# Designing an antibody Fv against a NifU family protein

The target is a NifU family protein from a Deltaproteobacteria bacterium, possibly just one domain of it.

Target sequence: MSSSVRDGPDGINAQQASRPDPAQVRAALDRVRPGLLADGGNVELASICPDGTVRLSLQGECSRCPAVEMTVRRVIEPVLRALVPGITAIVIG

Starting Fv: VH: QVQLQESGPGLVAPSQSLSITCTVSGFSLDYYNLNWVRQPPGKGLEWLGMIRVGDKTHYNSALKSRLSISKDNSKSQVFLKMNSLHTDDTARYYCARTTVIGFEYWGQGTTLTVSS VL: DIVLTQSPASLSASVGETVTITCRASGNAGFSIAWYQQKQGKSPQLLVYYDDLLDDGVPSRFSGSGSGTQYSLKINSLQPDDFGSYYCQHRIVSELTFGGGTKLEIK

Structure prediction before any mutation:
């Protein structure tokens, strides 16, 4: 018996709602994690929204301004988008 | 714009100590780690050590007993000290700003010659 | 500590050729390899990080690849400005290692 209890309508084209798989997101984050750890930081998946937004939590030294933008833009986003289908946005928090 | 500039004594006798200063501009040492790398003439790159945002240091294990890295964030300066110099310590010494990307910004380097 | 062995130690090639430089790690180095270019008399410059991501401003004719213990830097259609030395680097928490370098010379 299958369940899809979290399918609530959002008013956007449902055929384009290809939500990122959390397991694939975590695997992709594990690819970048050695570099983040080497720089004194870390990353975790906080949540995945129905619209495909991936929310991340940065920790340690890479969570300090201005390092956040470099870490997200130059490292995390390219890797996630290459490995995980369905991502519409990547945000902190 | 990001800049790093090394300055040091140029020529030092064996058994003495080295002190090299890296002066940075265009960024704050409150947010970035700094690494030291050297290159003997005609040879490859050798990592010496790093000082992190929180002042924690890490050193090349082969050189650790002779190295000390410190910084003064208010002067935008990082310092490399090396004791008990040998002629094998003759090299060009670089500082480099490091982020999760790696060593994207380097100074021009300063040459140290260890000779009697 | 991981030891990086680069090969070849030196390489001669002509403008327009494609070359591949290799870096072998003594243990699994995935997600931790970077490549640097150093031209004669100049400071090193980052080319590739996290095995295959290009730094800003690096031409797309440079590419990194590899996994596990074997990594490569490929340079398509060599330009005169590409001659110099190339270093791989492994970086993990608190310890960094450079490969021994590869000198790329004009033939």
């Amino acid at each position: 018996m299958s369940s899809s209890v979290r399918d609530g309508p959002d008013g956007i084209n449902a055929q384009q709602a290809s939500r990122p798989d959390p397991a694939q997101v975590r695997a992709a984050l594990d690819r970048v994690r050695p570099g983040l750890l080497a720089d004194g930081g870390n990353v975790e998946l906080a949540s995945i929204c129905p619209d495909g937004t991936v929310r991340l939590s940065l920790q340690g030294e890479c969570s300090r301004c201005p390092a956040v933008e470099m870490t997200v833009r130059r490292v995390i986003e390219p890797v996630l988008r290459a490995l995980v289908p369905g991502i519409t946005a990547i945000v902190i928090g | 714009q990001v800049q790093l500039q090394e300055s040091g004594p140029g020529l030092v006798a064996p058994s003495q100590s080295l002190s090299i200063t890296c002066t940075v501009s265009g960024f704050s040492l409150d947010y970035y780690n700094l690494n030291w790398v050297r290159q003997p003439p005609g040879k490859g790159l050798e990592w010496l050590g790093m000082i992190r945002v929180g002042d924690k240091t890490h050193y090349n294990s082969a050189l650790k007993s002779r190295l000390s890295i410190s910084k003064d964030n208010s002067k935008s300066q990082v310092f490399l000290k090396m004791n008990s110099l040998h002629t094998d310590d003759t090299a060009r010494y670089y500082c480099a700003r490091t982020t999760v990307i790696g060593f994207e910004y380097w100074g021009q380097g300063t040459t140290l010659t260890v000779s009697s | 500590d991981i030891v990086l062995t680069q090969s070849p130690a030196s390489l001669s090639a002509s403008v327009g050729e494609t070359v591949t430089i290799t870096c072998r790690a003594s243990g699994n180095a995935g997600f931790s390899i970077a490549w640097y270019q150093q031209k004669q008399g100049k400071s090193p410059q980052l080319l590739v990080y996290y095995d295959d991501l290009l730094d800003d401003g690096v031409p797309s004719r440079f590419s990194g690849s590899g996994s596990g213990t074997q990594y490569s830097l490929k340079i398509n259609s060599l330009q005169p400005d590409d001659f110099g030395s190339y270093y791989c680097q492994h970086r993990i928490v608190s310890e960094l290692t450079f490969g021994g370098g590869t000198k790329l010379e004009i033939k």

The site spans helical residues within R31–D39 and A67–V79, plus loop residues G40, E61, C62, C65 and P66. Binder residues are marked HC (heavy chain) or LC (light chain) and numbered sequentially along each chain; unmarked residues are the target's. Every structure and binding effect here is a computational prediction, not a measurement. Each variant is compared with the parent sequence, the best design so far.

## HC V53R + HC V100S + LC I92Y

What comes of swaps in CDR-H2, H3 and L3?

The variant ranks better and becomes the parent sequence. HC R53 gains a salt bridge and hydrogen bond to D39. HC S100 trades packing on G35, L36 and V75 for a hydrogen bond to T71, and LC Y92 rests on P34. Any of these could contribute.

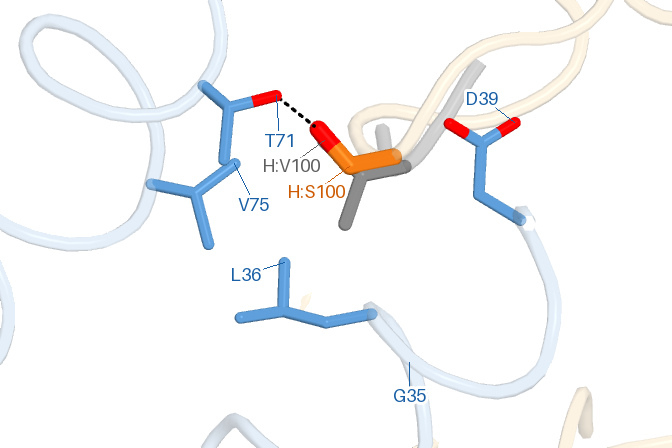
HC V100S near D39 and T71, with the old side chain gray, the new one orange and target residues blue. In every panel, a dashed line is a polar contact in that particular model; the discussion ignores those that don't recur across predictions.

## LC Y49R + LC L53V + LC R91E

How does an added framework arginine fare alongside CDR-L2 and L3 swaps?

It ranks far worse, with no reliable binding pose. Previously, LC Y49 hydrogen-bonded to R74's backbone and LC L53 lay against P78. Placing arginine near R74 and glutamate near D39 may cause repulsion.

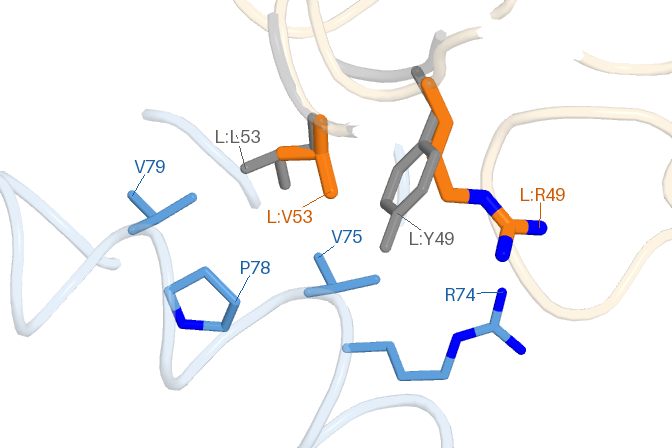
LC L53V + LC Y49R laid onto the earlier pose, near R74 and P78.

## HC M50F + LC D55K + LC Y92L

What follows a CDR-L2 charge reversal combined with two hydrophobic swaps?

The combination is predicted to be very harmful. LC K55 forfeits the R74 salt bridge, and LC L92 leaves P34, both plausible costs. HC F50 loses only a faint touch on A38.

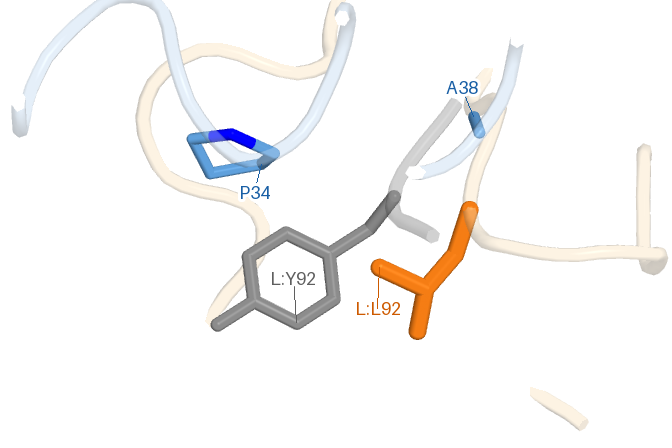
LC Y92L beside P34 and A38.

## HC Y32R + HC R52G + LC L53I

Suppose CDR-H1 gains an arginine, CDR-H2 loses one, and a CDR-L2 leucine becomes isoleucine?

This ranks much worse. Glycine at HC 52 removes the E61 salt bridge and G40 packing, which HC R32, merely grazing D39 and E61, apparently cannot replace. LC I53 also loosens contact with P78.

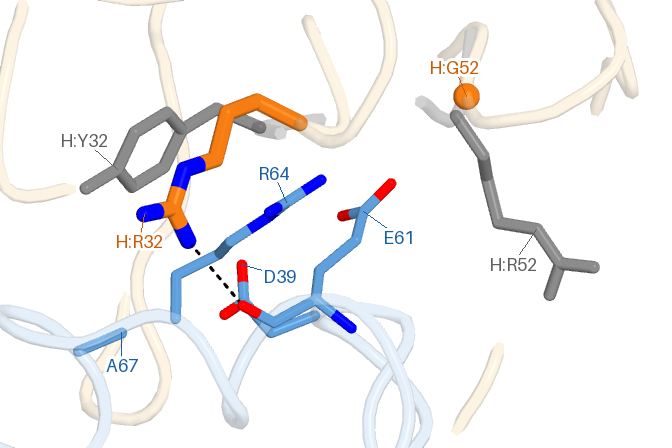
HC Y32R + HC R52G near D39 and E61, with the old binder laid onto the new pose.

## HC R53H + HC I101W + LC V93A

What about histidine in CDR-H2, a larger CDR-H3 residue and a smaller CDR-L3 one?

Together they rank far worse. HC W101 adds V75 to its contacts, but HC H53 gives up both bonds to D39, and LC A93 loses L37 packing and a backbone hydrogen bond with P34.

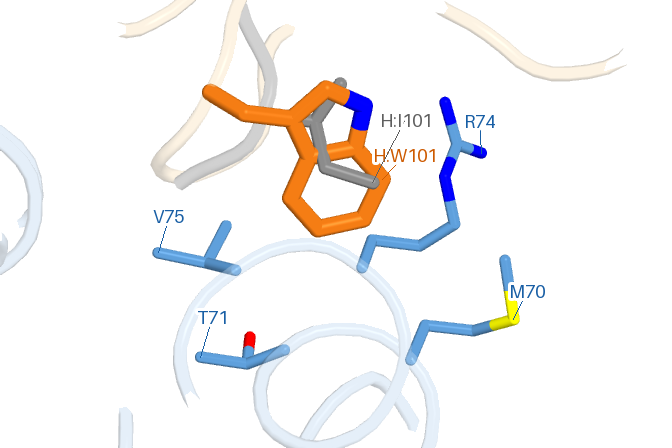
HC I101W among M70, T71, R74 and V75.

## HC M50W + HC T99F + HC I101M

How does the heavy chain take two aromatics and a methionine?

They are predicted to be harmless, ranking about level, and the parent sequence stays. HC F99 moves from M70 to D39 and A67, HC M101 keeps R74 but not M70, and HC W50 makes no lasting contact. Gains and losses may cancel.

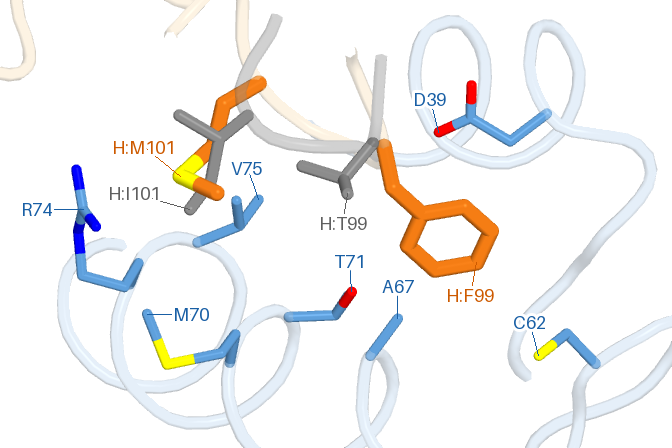
HC T99F + HC I101M near D39, A67, M70 and R74.

## HC I101A + LC F31G + LC V93K

What if CDR-H3 and L1 side chains shrink while CDR-L3 gains a lysine?

The variant ranks worse. The smaller residues surrender packing on M70, R74 and R31, while LC K93 keeps L37 but loses P34. Reduced surface contact is a likely cause.

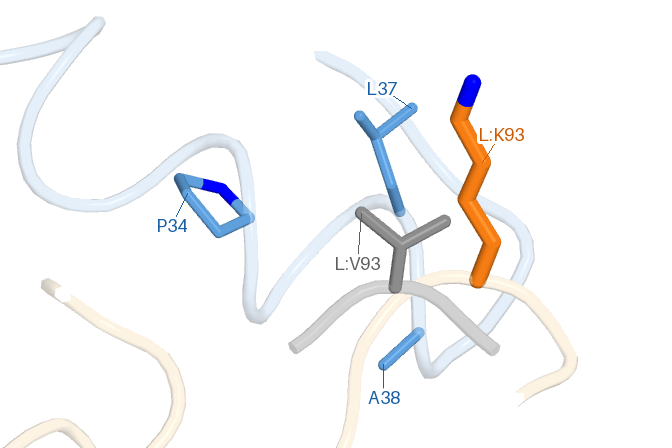
LC V93K near P34, L37 and A38.

## HC N33G + HC T99S + LC R91N

What happens with smaller residues in CDR-H1, H3 and L3?

The prediction is strongly harmful, and the pose shifts. HC G33 cannot make asparagine's hydrogen bonds to D39, HC S99 only brushes M70, and LC N91 loses touch with the target.

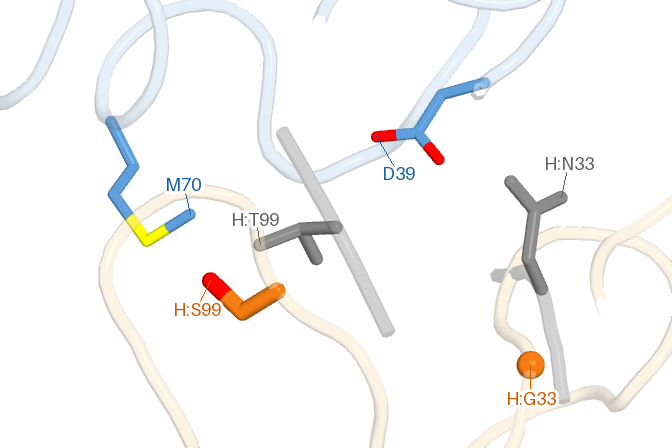
HC T99S + HC N33G beside D39 and M70.

## HC G54S + HC S100A

What if CDR-H2 gains a serine and CDR-H3 loses one?

This pair ranks better and is carried forward. HC S54 adds a hydrogen bond to E61. HC A100 drops T71 but keeps its backbone bond to D39, suggesting its hydroxyl was dispensable. In this model, HC R53 also packs against E61 and C62, and LC R91 forms a salt bridge with D39.

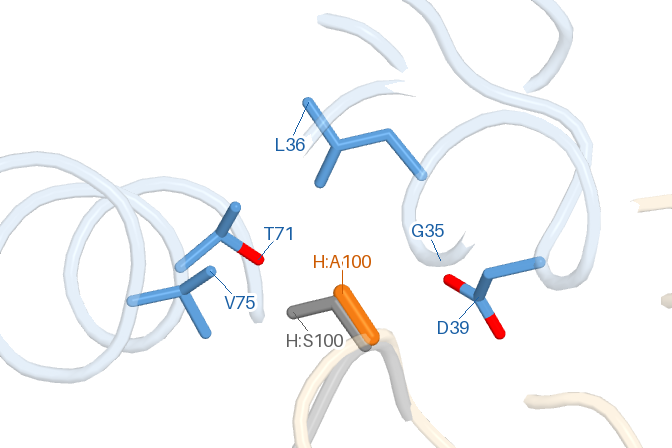
HC S100A near D39 and T71.

## LC F31Y + LC S32Q + LC L53F

How do larger side chains fare in CDR-L1 and L2?

They rank worse. LC Y31 still lies on R31, LC Q32 reaches P34, and LC F53 settles on P78 and V79. However, LC R91 loses its D39 salt bridge, which may outweigh the extra packing.

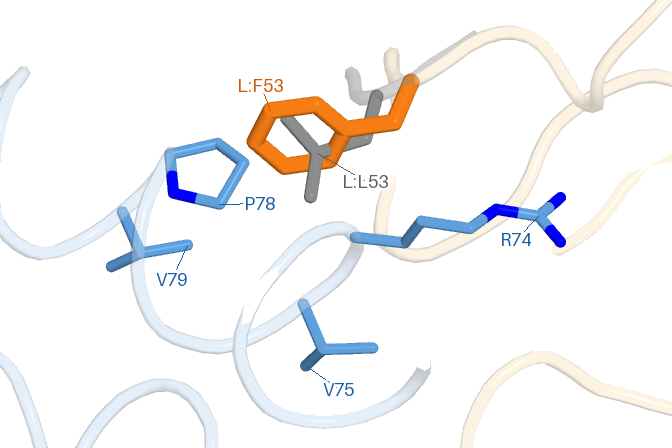
LC L53F beside P78 and V79.

## HC D55G + HC T99L

What do glycine in CDR-H2 and leucine in CDR-H3 do?

They are predicted to be very harmful. HC 55 has no stable target contact either way, and HC L99 exchanges M70 for D39 and A67. Phenylalanine did likewise without a net penalty, so that exchange alone explains little. HC R53 loses its bonds to D39, perhaps because glycine loosens its loop.

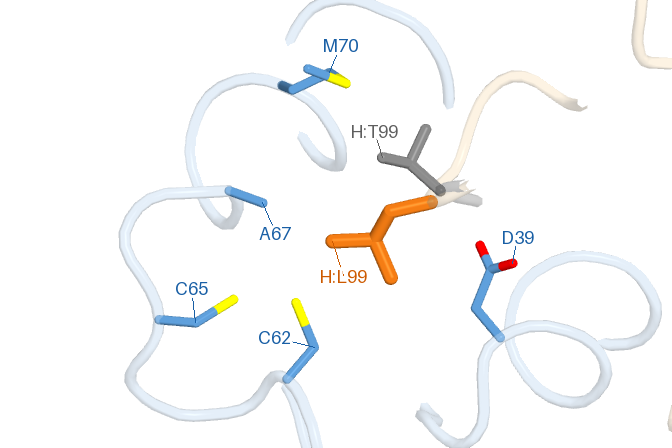
HC T99L near D39, A67 and M70.

## HC Y32N + HC R53L + LC F31M

What results from replacing two CDR1 aromatics and a CDR-H2 arginine?

The variant ranks far worse. HC L53 retains packing on E61 and C62 but cannot pair with D39, and HC N33 loses its D39 bonds too. HC N32 leaves A67, while LC M31 preserves contact with R31.

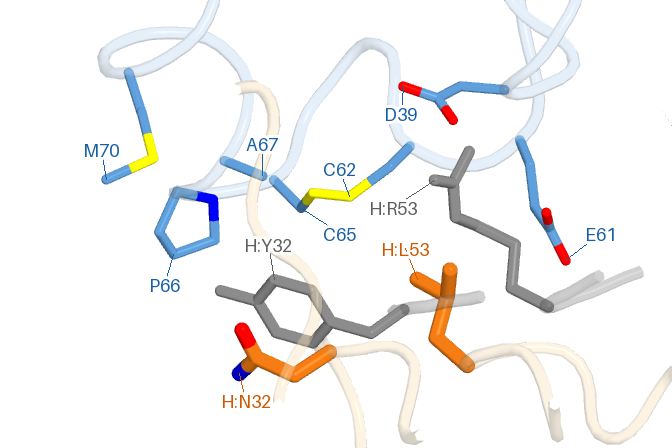
HC R53L + HC Y32N near D39, E61, C62 and A67.

## HC R53K + HC I101L + LC R91S

How do two conservative heavy-chain swaps fare with a CDR-L3 serine?

They rank much worse, and the pose moves. HC K53 touches D39 without a salt bridge, LC S91 loses its bridge too, and HC L101 moves from M70 and R74 to V75. Charge alone may not replace arginine's reach and hydrogen bonding.

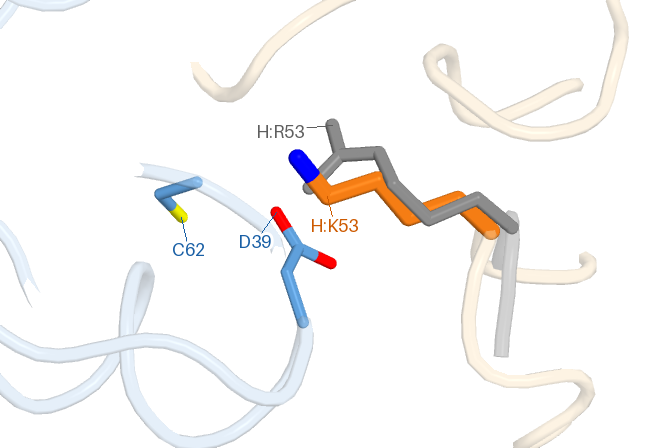
HC R53K near D39 and C62, with the old binder laid onto the new pose.

## LC F31Y + LC R91N

What happens when these earlier CDR-L1 and L3 swaps are paired?

The pair is predicted to be harmful. LC Y31 packs on R31 as phenylalanine did, so suspicion falls on LC N91, which loses the D39 salt bridge and most contact with A38.

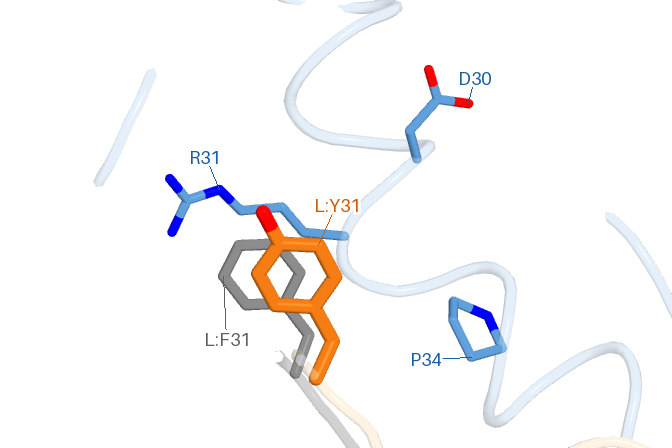
LC F31Y near D30, R31 and P34.

## LC S32Q + LC L53F

How do these two perform without LC F31Y?

They still rank worse, so that earlier decline did not require the tyrosine. Packing on P34, P78 and V79 again comes with loss of the bridge between LC R91 and D39.

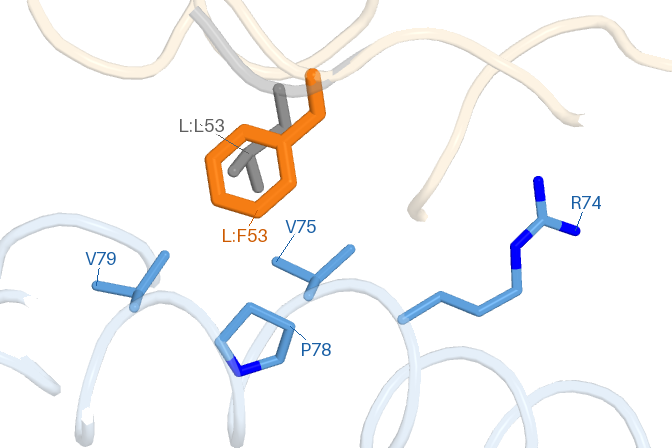
LC L53F near R74, V75, P78 and V79.

## What this target wants

The best design carries HC V53R + HC G54S + HC V100A + LC I92Y and ranks far better than the start, with a confidently predicted interface.

Final Fv: VH: QVQLQESGPGLVAPSQSLSITCTVSGFSLDYYNLNWVRQPPGKGLEWLGMIRRSDKTHYNSALKSRLSISKDNSKSQVFLKMNSLHTDDTARYYCARTTAIGFEYWGQGTTLTVSS VL: DIVLTQSPASLSASVGETVTITCRASGNAGFSIAWYQQKQGKSPQLLVYYDDLLDDGVPSRFSGSGSGTQYSLKINSLQPDDFGSYYCQHRYVSELTFGGGTKLEIK

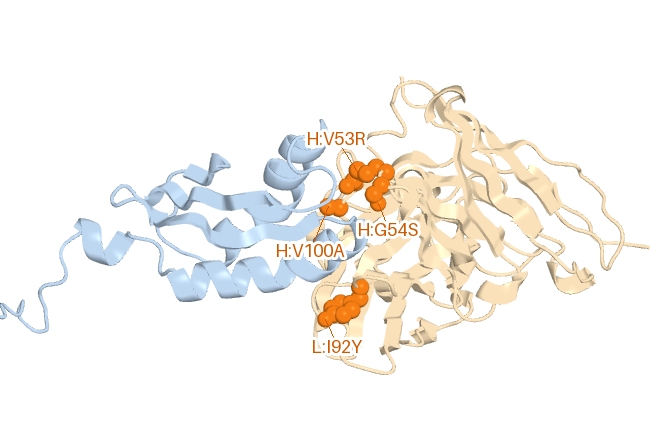
The final complex, with the target pale blue, the binder pale orange and side chains changed from the start as orange spheres.

The predictions favor surrounding the target's acidic residues with arginines and hydrogen-bond donors. D39 takes HC R53, LC R91, HC N33 and the backbone of a small HC 100 residue, while E61 takes HC R52 and HC S54. Basic R74 calls for acids: HC E104, LC D55 and LC D56.

Around these, the models favor aromatic packing by HC Y31 on C62, C65 and P66, LC Y50 on V32, G35 and V75, and LC Y92 on P34. Aliphatic HC I101 and LC V93 cover M70 and L37.

Since swaps always came in groups, individual effects remain inferences. Still, the predictions argue against replacing the three arginines, putting positive charge near R74, stripping away packing side chains, or adding bulk at the expense of the bonds to D39.